# Sequence changes in a minibinder against MMS19

The target was the MMS19 nucleotide excision repair protein from Aureobasidium, possibly a single domain of it.

Target sequence: MSDIQLYLVEADKNKDEARRLAARSAAALANGDLKLVELIENAGEYINHEDATMRIKSLSYLADVLEQVAPKVLKGQQRNLLCGFILTRVSDDSEGTGHCARALMALERLGKWDSDTAANIANTWVIPVQLGSEARD

Starting binder sequence: MYEYIIKRLEELKEEVENERLKEIIEEAIEAIKNGDKEKLRELVYELLDMPVSKSPLKKKVEEIAPLLMFAMVGGDKEAEKYTEILRKRR

Predicted starting complex, target first:
Amino acid sequence: MSDIQLYLVEADKNKDEARRLAARSAAALANGDLKLVELIENAGEYINHEDATMRIKSLSYLADVLEQVAPKVLKGQQRNLLCGFILTRVSDDSEGTGHCARALMALERLGKWDSDTAANIANTWVIPVQLGSEARD
Amino acid sequence: MYEYIIKRLEELKEEVENERLKEIIEEAIEAIKNGDKEKLRELVYELLDMPVSKSPLKKKVEEIAPLLMFAMVGGDKEAEKYTEILRKRR
């Protein structure tokens, strides 16, 4: 049973255990027992689920994992792939969007975004976080 | 069906000059048509390991890898949404 499957069971019952399961996935990425694409594939079954609760919990799992990833574990291109994956989910609802923001902030903690990636993020977040000036695109 | 993803990959194949990226795209299109997720996973791993951080190829890798990911875990809808995000920058 994958860590996300266990996480989905624990998320409503025991937040500390759910976060520990996400930490286990983060450690697995660091030691090579889990590959990034496997993480995305495991999450993908639930992140596209017809039930919004399952989609929201899968985004919470990704955010919990990424908040616990050690420095230098993810290469820049891996961070960019995760960014792209997360950005397609931003507009689902406010709780899910909050987890997307957590995940992107965690990825930013692990390394600065290049200008193109920063622009992709800004183009997606304009409504929730952008204030003031006219967008010119 | 992954008609949009395949179309985008064929367009990208004509845009890239790098021989290995062309081969990756060709192999990806074939894998998508055959439903070969293991091959797609291998190709994504290769893309993510390419040393393109200081190369003009970086942008192409950023366009190609998510398409393969969406062929594995999503579909044309997610791929189209991502492509629109990229295109809004000009």
């Amino acid at each position: 049973m994958s860590d996300i499957q266990l996480y989905l069971v624990e998320a409503d019952k025991n937040k500390d255990e759910a976060r520990r399961l996400a930490a286990r996935s983060a450690a697995a990425l660091a030691n090579g027992d889990l590959k990034l694409v496997e993480l995305i594939e495991n999450a993908g079954e639930y992140i596209n689920h017809e039930d919004a609760t399952m989609r929201i919990k899968s985004l919470s799992y990704l955010a919990d994992v990424l908040e616990q990833v050690a420095p230098k574990v993810l290469k820049g291109q891996q961070r960019n792939l995760l960014c792209g994956f997360i950005l397609t989910r931003v507009s689902d609802d406010s709780e899910g969007t909050g987890h997307c923001a957590r995940a992107l902030m965690a990825l930013e903690r692990l390394g600065k975004w290049d200008s193109d990636t920063a622009a992709n993020i800004a183009n997606t977040w304009v409504i929730p976080v952008q204030l003031g000036s006219e967008a010119r695109d | 069906m992954y008609e949009y993803i395949i179309k985008r990959l064929e367009e990208l194949k004509e845009e890239v000059e790098n021989e290995r990226l062309k081969e990756i795209i060709e192999e990806a299109i074939e894998a998508i048509k055959n439903g070969d997720k293991e091959k797609l996973r291998e190709l994504v791993y290769e893309l993510l390991d390419m040393p393109v951080s200081k190369s003009p190829l970086k942008k192409k890798v950023e366009e190609i890898a998510p398409l393969l990911m969406f062929a594995m875990v999503g579909g044309d809808k997610e791929a189209e949404k991502y492509t629109e995000i990229l295109r809004k920058r000009r």

All structures, and the effect of every mutation, were computed predictions rather than measurements.

## Trial 1. D49W

Asp49, in helix 3 of the binder, formed a salt bridge with target Lys75 and was replaced by tryptophan. In the D49W variant, the predicted hold on the target was far weaker than that of the starting design, which remained the baseline. The variant could not be placed reliably on the target. Loss of the charge pair, the bulk of the indole ring, or both may have been responsible.

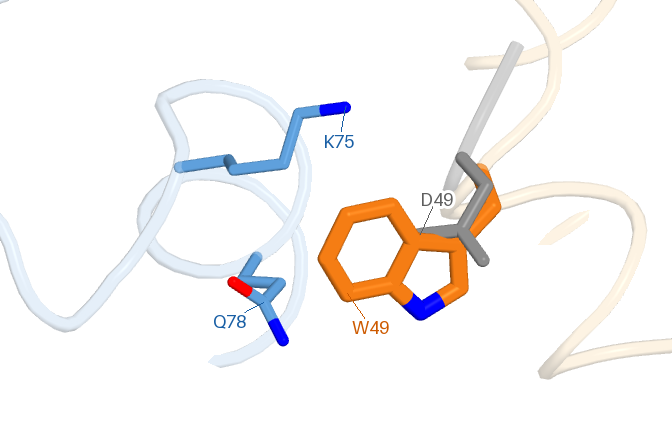
D49W beside target Lys75 and Gln78, with the old side chain in gray, the new one in orange and target residues in blue. Each close-up shows one of several predicted models, with close polar atoms joined by dashes; a bond that most other predictions lack is treated as absent in the text.

## Trial 2. K37L/K81R

Two binder lysines were mutated. Lys37 in helix 3 grazed target Glu41, while Lys81 in helix 5 lay against target Thr88 and hydrogen-bonded to its backbone. Compared with the baseline, K37L/K81R was predicted to bind more weakly, and it was dropped. Its position on the target was uncertain, and the effects of removing one charge and reshaping the other could not be separated.

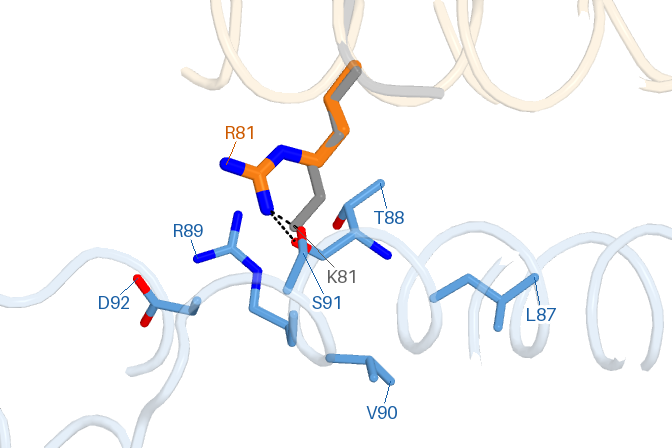
K81R with the target stretch from Leu87 to Asp92.

## Trial 3. E62K/I85V

Binder Glu62 in helix 4 hydrogen-bonded to target Asn80, close to the target's acidic Asp114 and Asp116. Binder Ile85 in helix 5 rested on target Leu87 and Asn120. Following E62K/I85V, the target was expected to be bound far worse than by the baseline, which was kept. No dependable model of the complex emerged. Although lysine might have suited the acidic surroundings, disturbing the hydrogen bond or shortening residue 85 may have cost more.

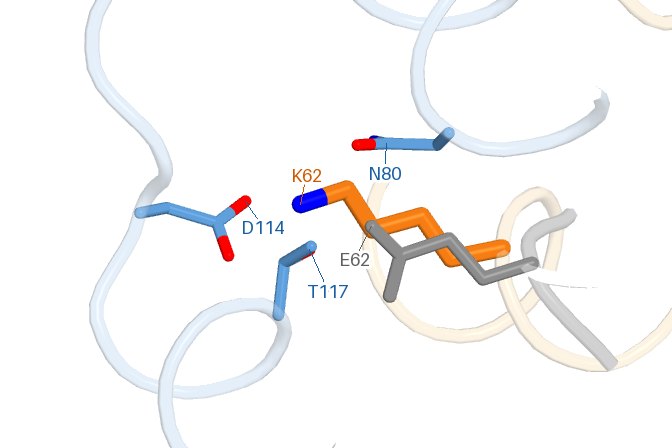
E62K laid onto the earlier design's pose, with target Asn80, Asp114 and Thr117.

## Trial 4. L47I/L86E

Both mutated binder leucines were peripheral: Leu47 in helix 3 brushed target Gln77, and Leu86 in helix 5 brushed target Asn120. In the L47I/L86E variant, the modelled grip on the target was weaker, and neither mutation was retained.

Ile47 remained marginal and Glu86 gained a hydrogen bond to target Asn120, but binder Glu62 lost its bond to target Asn80. The new polar contact apparently did not make up for the other changes.

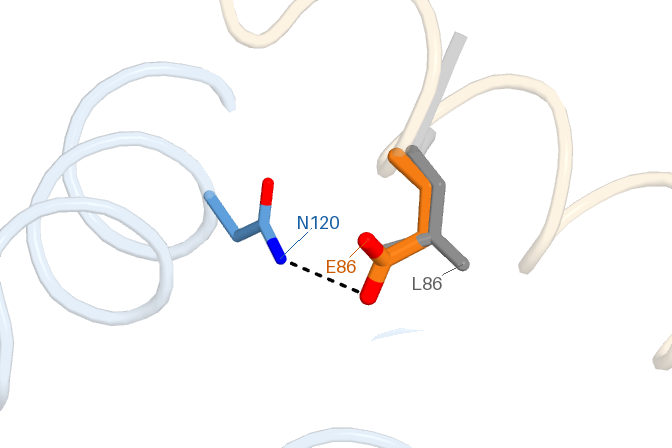
L86E next to target Asn120.

## Trial 5. D49E

Binder Asp49, the partner of target Lys75, was lengthened by one methylene group to glutamate. Set side by side, D49E and the baseline were predicted to bind about equally, so aspartate stayed. Glu49 preserved the salt bridge. Together with the tryptophan result, this suggested that a negative charge mattered more here than its exact reach.

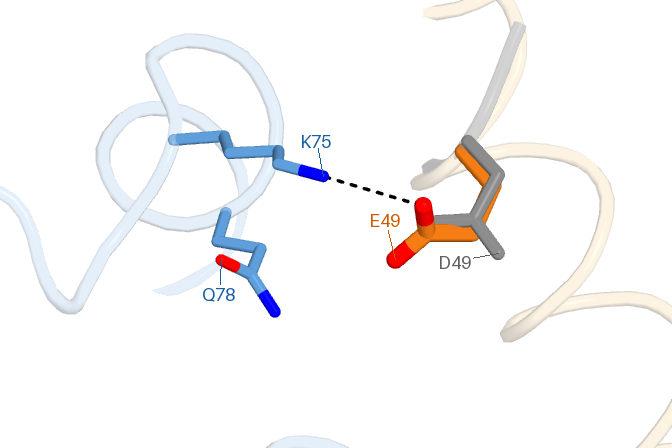
D49E with target Lys75 and Gln78.

## Trial 6. M50T/K81R

Binder Met50, in the loop after helix 3, made a backbone hydrogen bond to target Gln77, and binder Lys81 engaged target Thr88. After M50T/K81R, the target was predicted to be bound less well, and the baseline stood. The new contacts could not be established. K81R had now appeared in two weaker variants, although a β-branched threonine could also have altered the loop.

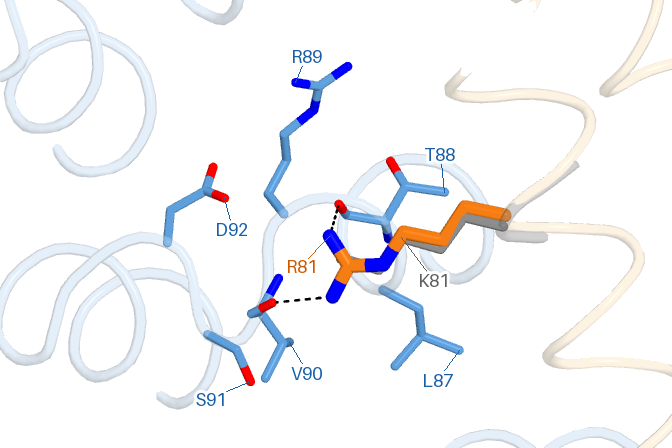
K81R near target Thr88, Arg89, Ser91 and Asp92.

## Trial 7. Y45E

Tyr45 in binder helix 3, which lay against target Lys35 and Val37, was changed to glutamate. In the Y45E variant, the computed hold on the target was stronger, and this design became the baseline.

Glu45 kept only the contact with target Val37. Elsewhere, binder Val73 gained packing against target Phe85, while binder Lys59 lost its salt bridge to target Asp116. An acid may have suited the neighborhood of target Lys35, but no salt bridge to it appeared, so the contacts did not clearly explain the gain.

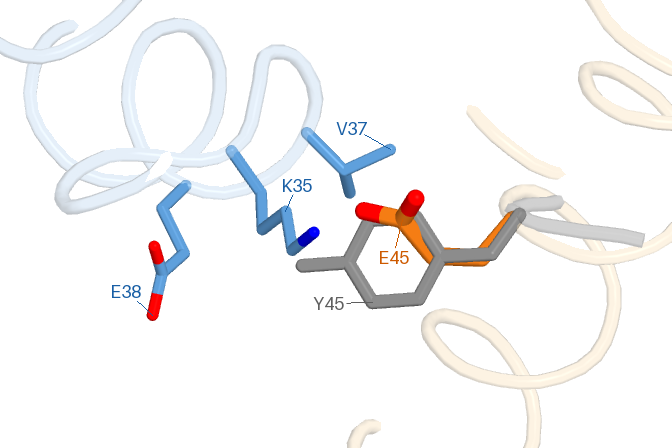
Y45E with target Lys35, Val37 and Glu38.

## Trial 8. L48F/I85V

Binder Leu48 in helix 3 nestled against target Gln77, Gln78 and Leu81, and binder Ile85 against target Leu87 and Asn120. Relative to the baseline, L48F/I85V was modelled as the weaker binder and was discarded.

Phe48 left target Gln77 and reached Leu36 and Val37, while Val85 traded target Leu87 for Thr124. Other contacts appeared, including a salt bridge from binder Glu45 to target Lys35, yet brought no net benefit. The larger ring may have shifted the seating of helix 3, though its effect was not isolated.

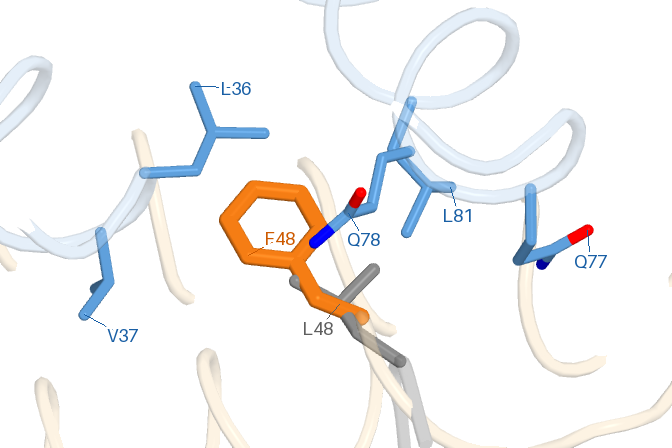
L48F among target Leu36, Val37, Gln77, Gln78 and Leu81.

## Trial 9. R41L/K81R

Binder Arg41 in helix 3 touched target Val37 and formed a salt bridge with target Glu41. In this baseline, binder Lys81 hydrogen-bonded to target Thr88 and Ser91 and paired with target Asp92. Following R41L/K81R, the target was expected to be held less firmly, and both mutations were left behind.

Leu41 retained only target Val37, and Arg81 only its packing against target Thr88. Binder Met72 also lost contact with target Val37 and Glu41. The loss of polar pairing at both mutated sites was a plausible cause.

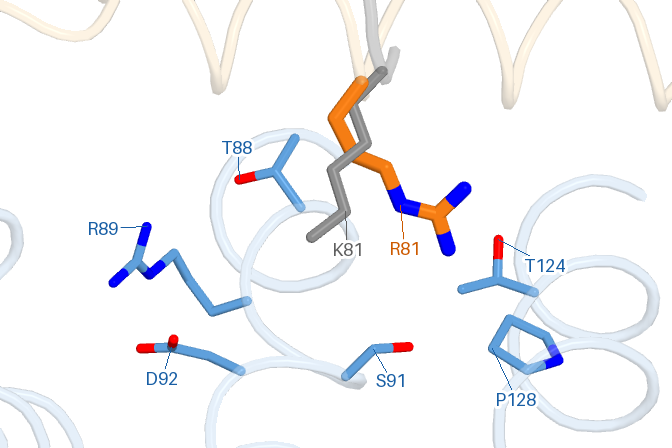
K81R with target Thr88, Arg89, Ser91, Asp92, Thr124 and Pro128.

## Trial 10. A65V/I85A

Binder Ala65 in helix 4, which only just reached target Leu81, was enlarged, and binder Ile85, against target Leu87 and Asn120, was truncated. In the A65V/I85A variant, the predicted hold was far weaker, leaving the baseline in place. No trustworthy binding arrangement was obtained. Alanine may have left a gap beneath helix 5, or valine, a poorer helix former than alanine, may have strained helix 4.

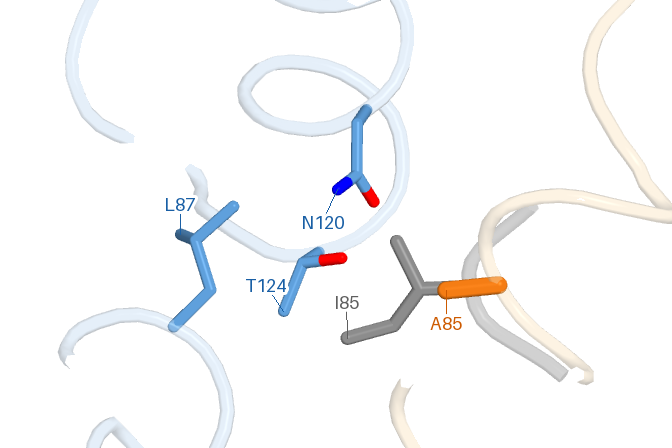
I85A with target Leu87, Asn120 and Thr124.

## Trial 11. K59R/K88R

Binder Lys59 in helix 4 made only glancing contact with target Asp116, as did binder Lys88 in helix 5 with target Asn123 and Ile127. Against the baseline, K59R/K88R was predicted to bind more tightly, and both mutations were carried forward.

Arg59 formed a salt bridge with target Asp116. Arg88 settled against target Asn123 and Ile127, with a backbone hydrogen bond to the former. Arginine's longer reach and broad guanidinium group probably firmed up these marginal contacts, although the share of each mutation was unknown.

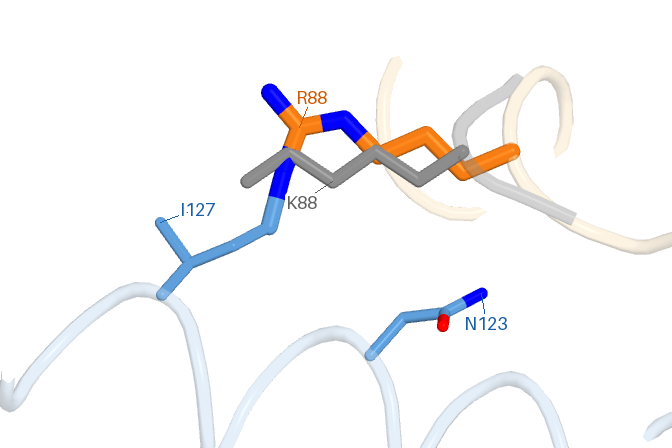
K88R beside target Asn123 and Ile127.

## Trial 12. R59F/R88Y

Aromatic residues replaced binder Arg59, paired with target Asp116, and binder Arg88, lying on target Asn123 and Ile127. After R59F/R88Y, the target was computed to be bound worse than by the baseline, so the arginines stayed.

Phe59 scarcely met target Asp116, and Tyr88 only skimmed target Asn123. The backbone hydrogen bond between binder Met50 and target Gln77 also disappeared. Bulk alone seemed a poor substitute for flexible, positive side chains on this largely polar surface.

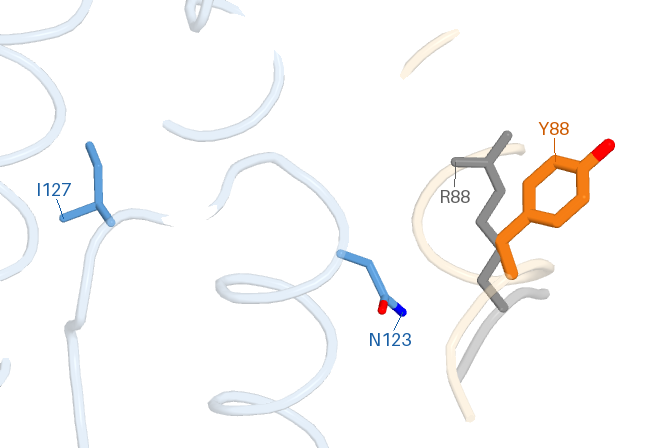
R88Y beside target Asn123 and Ile127.

## Trial 13. Y4F/P66N

Binder Tyr4 in helix 1 had no persistent contact with the target, whereas binder Pro66 in helix 4 sat against target Leu81. In the Y4F/P66N variant, the predicted hold on the target was far stronger, making it the new baseline.

Phe4 stayed out of the interface, and Asn66 still touched target Leu81. Binder Glu62 gained packing against target Asn80 and was no longer close to the like charge of target Asp116. Removing proline restored a backbone amide hydrogen and may have let helix 4 sit more favorably. An effect of Phe4 on the binder's fold could not be excluded.

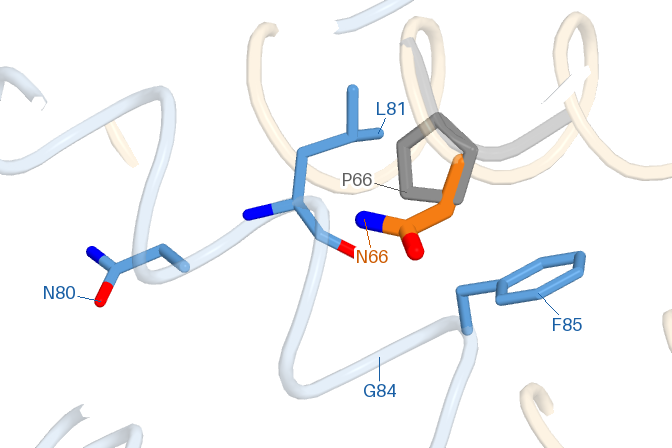
P66N with target Asn80, Leu81, Gly84 and Phe85.

## Trial 14. K37D/L47V

In binder helix 3, Lys37 lightly touched target Glu41, and Leu47 now made a backbone hydrogen bond to target Gln77. Compared with the baseline, K37D/L47V was expected to bind more weakly and was not adopted.

Asp37 remained just within reach of target Glu41, Val47 had no lasting target contact, and binder Met72 lost its packing against target Glu41. Charge repulsion at position 37 or a backbone shift at position 47 could have contributed.

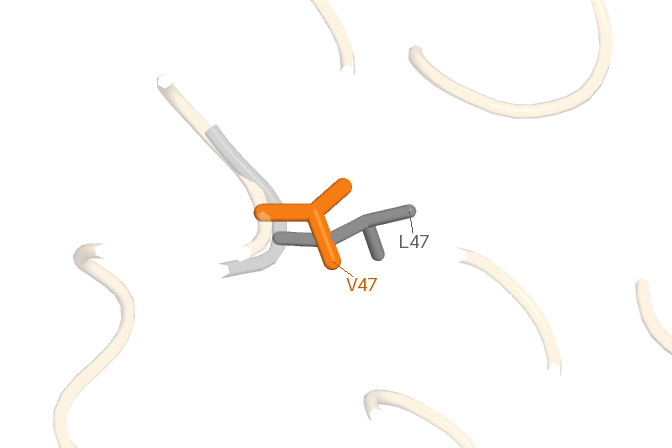
L47V, with no target residue near enough to be drawn.

## Trial 15. E78Q

Binder Glu78 in helix 5, which rested on target Thr88 and Arg89 and formed a salt bridge with the latter, was replaced by its neutral amide. Following E78Q, the target was predicted to be bound about as well as by the baseline, which was retained.

Gln78 kept the packing and hydrogen-bonded to target Thr88. Binder Lys81 gained a salt bridge to target Asp92, while binder Arg89 lost one to target Asp116. These exchanges appeared to balance, suggesting that the charge at position 78 was dispensable.

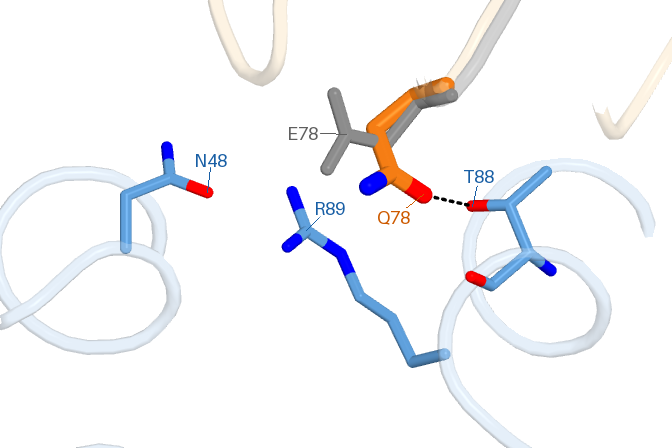
E78Q with target Asn48, Thr88 and Arg89.

## Trial 16. V73I/I85Q

Binder Val73, in the loop after helix 4, fitted against target Ile40, Glu41, Gly44 and Phe85. Binder Ile85 lay on target Asn120 and Thr124. In the V73I/I85Q variant, the modelled hold was weaker, and the baseline was unchanged.

Ile73 made a backbone hydrogen bond to target Asn48 but lost target Ile40 and Glu41. Gln85 bonded to the backbone of target Leu87 but left target Asn120. Binder Leu47 also lost its bond to target Gln77. The new hydrogen bonds seemingly did not repay the disturbed fit.

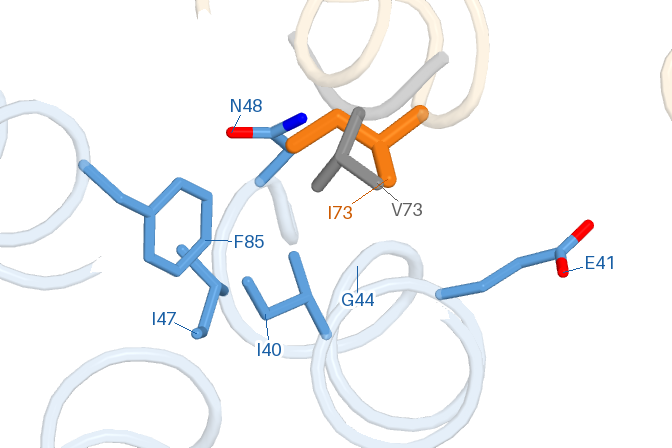
V73I among target Ile40, Glu41, Gly44, Ile47, Asn48 and Phe85.

## Trial 17. L48Y

Binder Leu48, in contact with target Gln77, Gln78 and Leu81, was changed to tyrosine. Against the baseline, L48Y was predicted to bind far more weakly and was set aside. Like phenylalanine before it, Tyr48 lost target Gln77 and reached target Val37 while keeping the other contacts. This single mutation suggested that the site accommodated branched leucine much better than a long, flat ring.

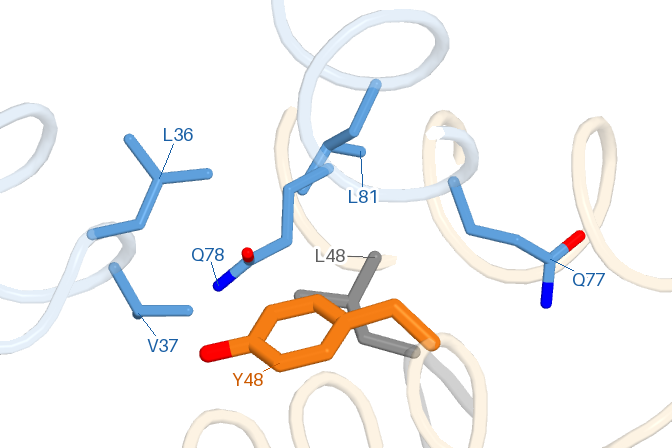
L48Y among target Leu36, Val37, Gln77, Gln78 and Leu81.

## Final design and target preferences

The best design came from trial 13 and carried Y4F/Y45E/K59R/P66N/K88R. It was predicted to bind far better than the starting design, with a confidently modelled interface.

Final binder sequence: MYEFIIKRLEELKEEVENERLKEIIEEAIEAIKNGDKEKLRELVEELLDMPVSKSPLKRKVEEIANLLMFAMVGGDKEAEKYTEILRRRR

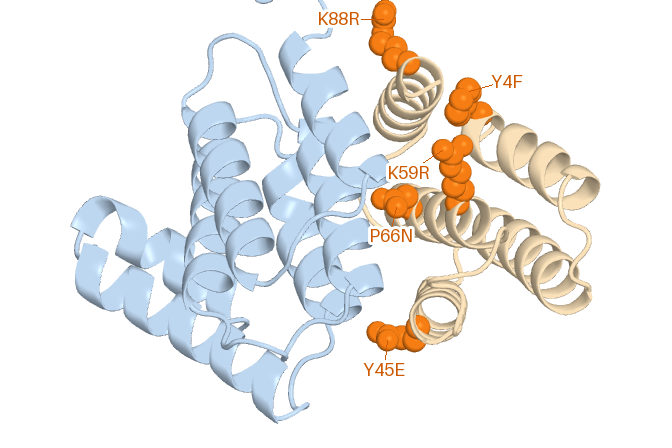
The final complex, with the target in pale blue, the binder in pale orange and side chains that differ from the start as orange spheres.

The predictions favored a largely nonpolar center covering target Val37, Ile40, Leu81 and Phe85. Binder Val44, Leu48, Met69, Phe70 and Val73 supplied it, although only positions 48 and 73 were varied. Leucine at 48 had the clearest support, and glutamate was preferred to tyrosine at nearby position 45. Asparagine in place of proline at 66 accompanied the largest gain, jointly with phenylalanine at 4.

Around this center, the predictions favored complementary charges: an acid at binder position 49 for target Lys75, Arg41 for target Glu41, and Arg59 for target Asp116, the last introduced together with Arg88 against target Asn123 and Ile127. Binder Lys58 and Arg89, never mutated, also paired with target Asp114 and Asp116, respectively. Binder Glu62 hydrogen-bonded to target Asn80, and position 78 accepted either glutamate or glutamine.

The changes most clearly disfavored were aromatic rings at binder position 48 and tryptophan at 49. Aromatics at 59 and 88, arginine at 81 and every replacement of Ile85 also accompanied weaker predicted binding. These were tested only in pairs, so the case for keeping Lys81 against target Thr88 and Ile85 against target Asn120 was consistent but indirect.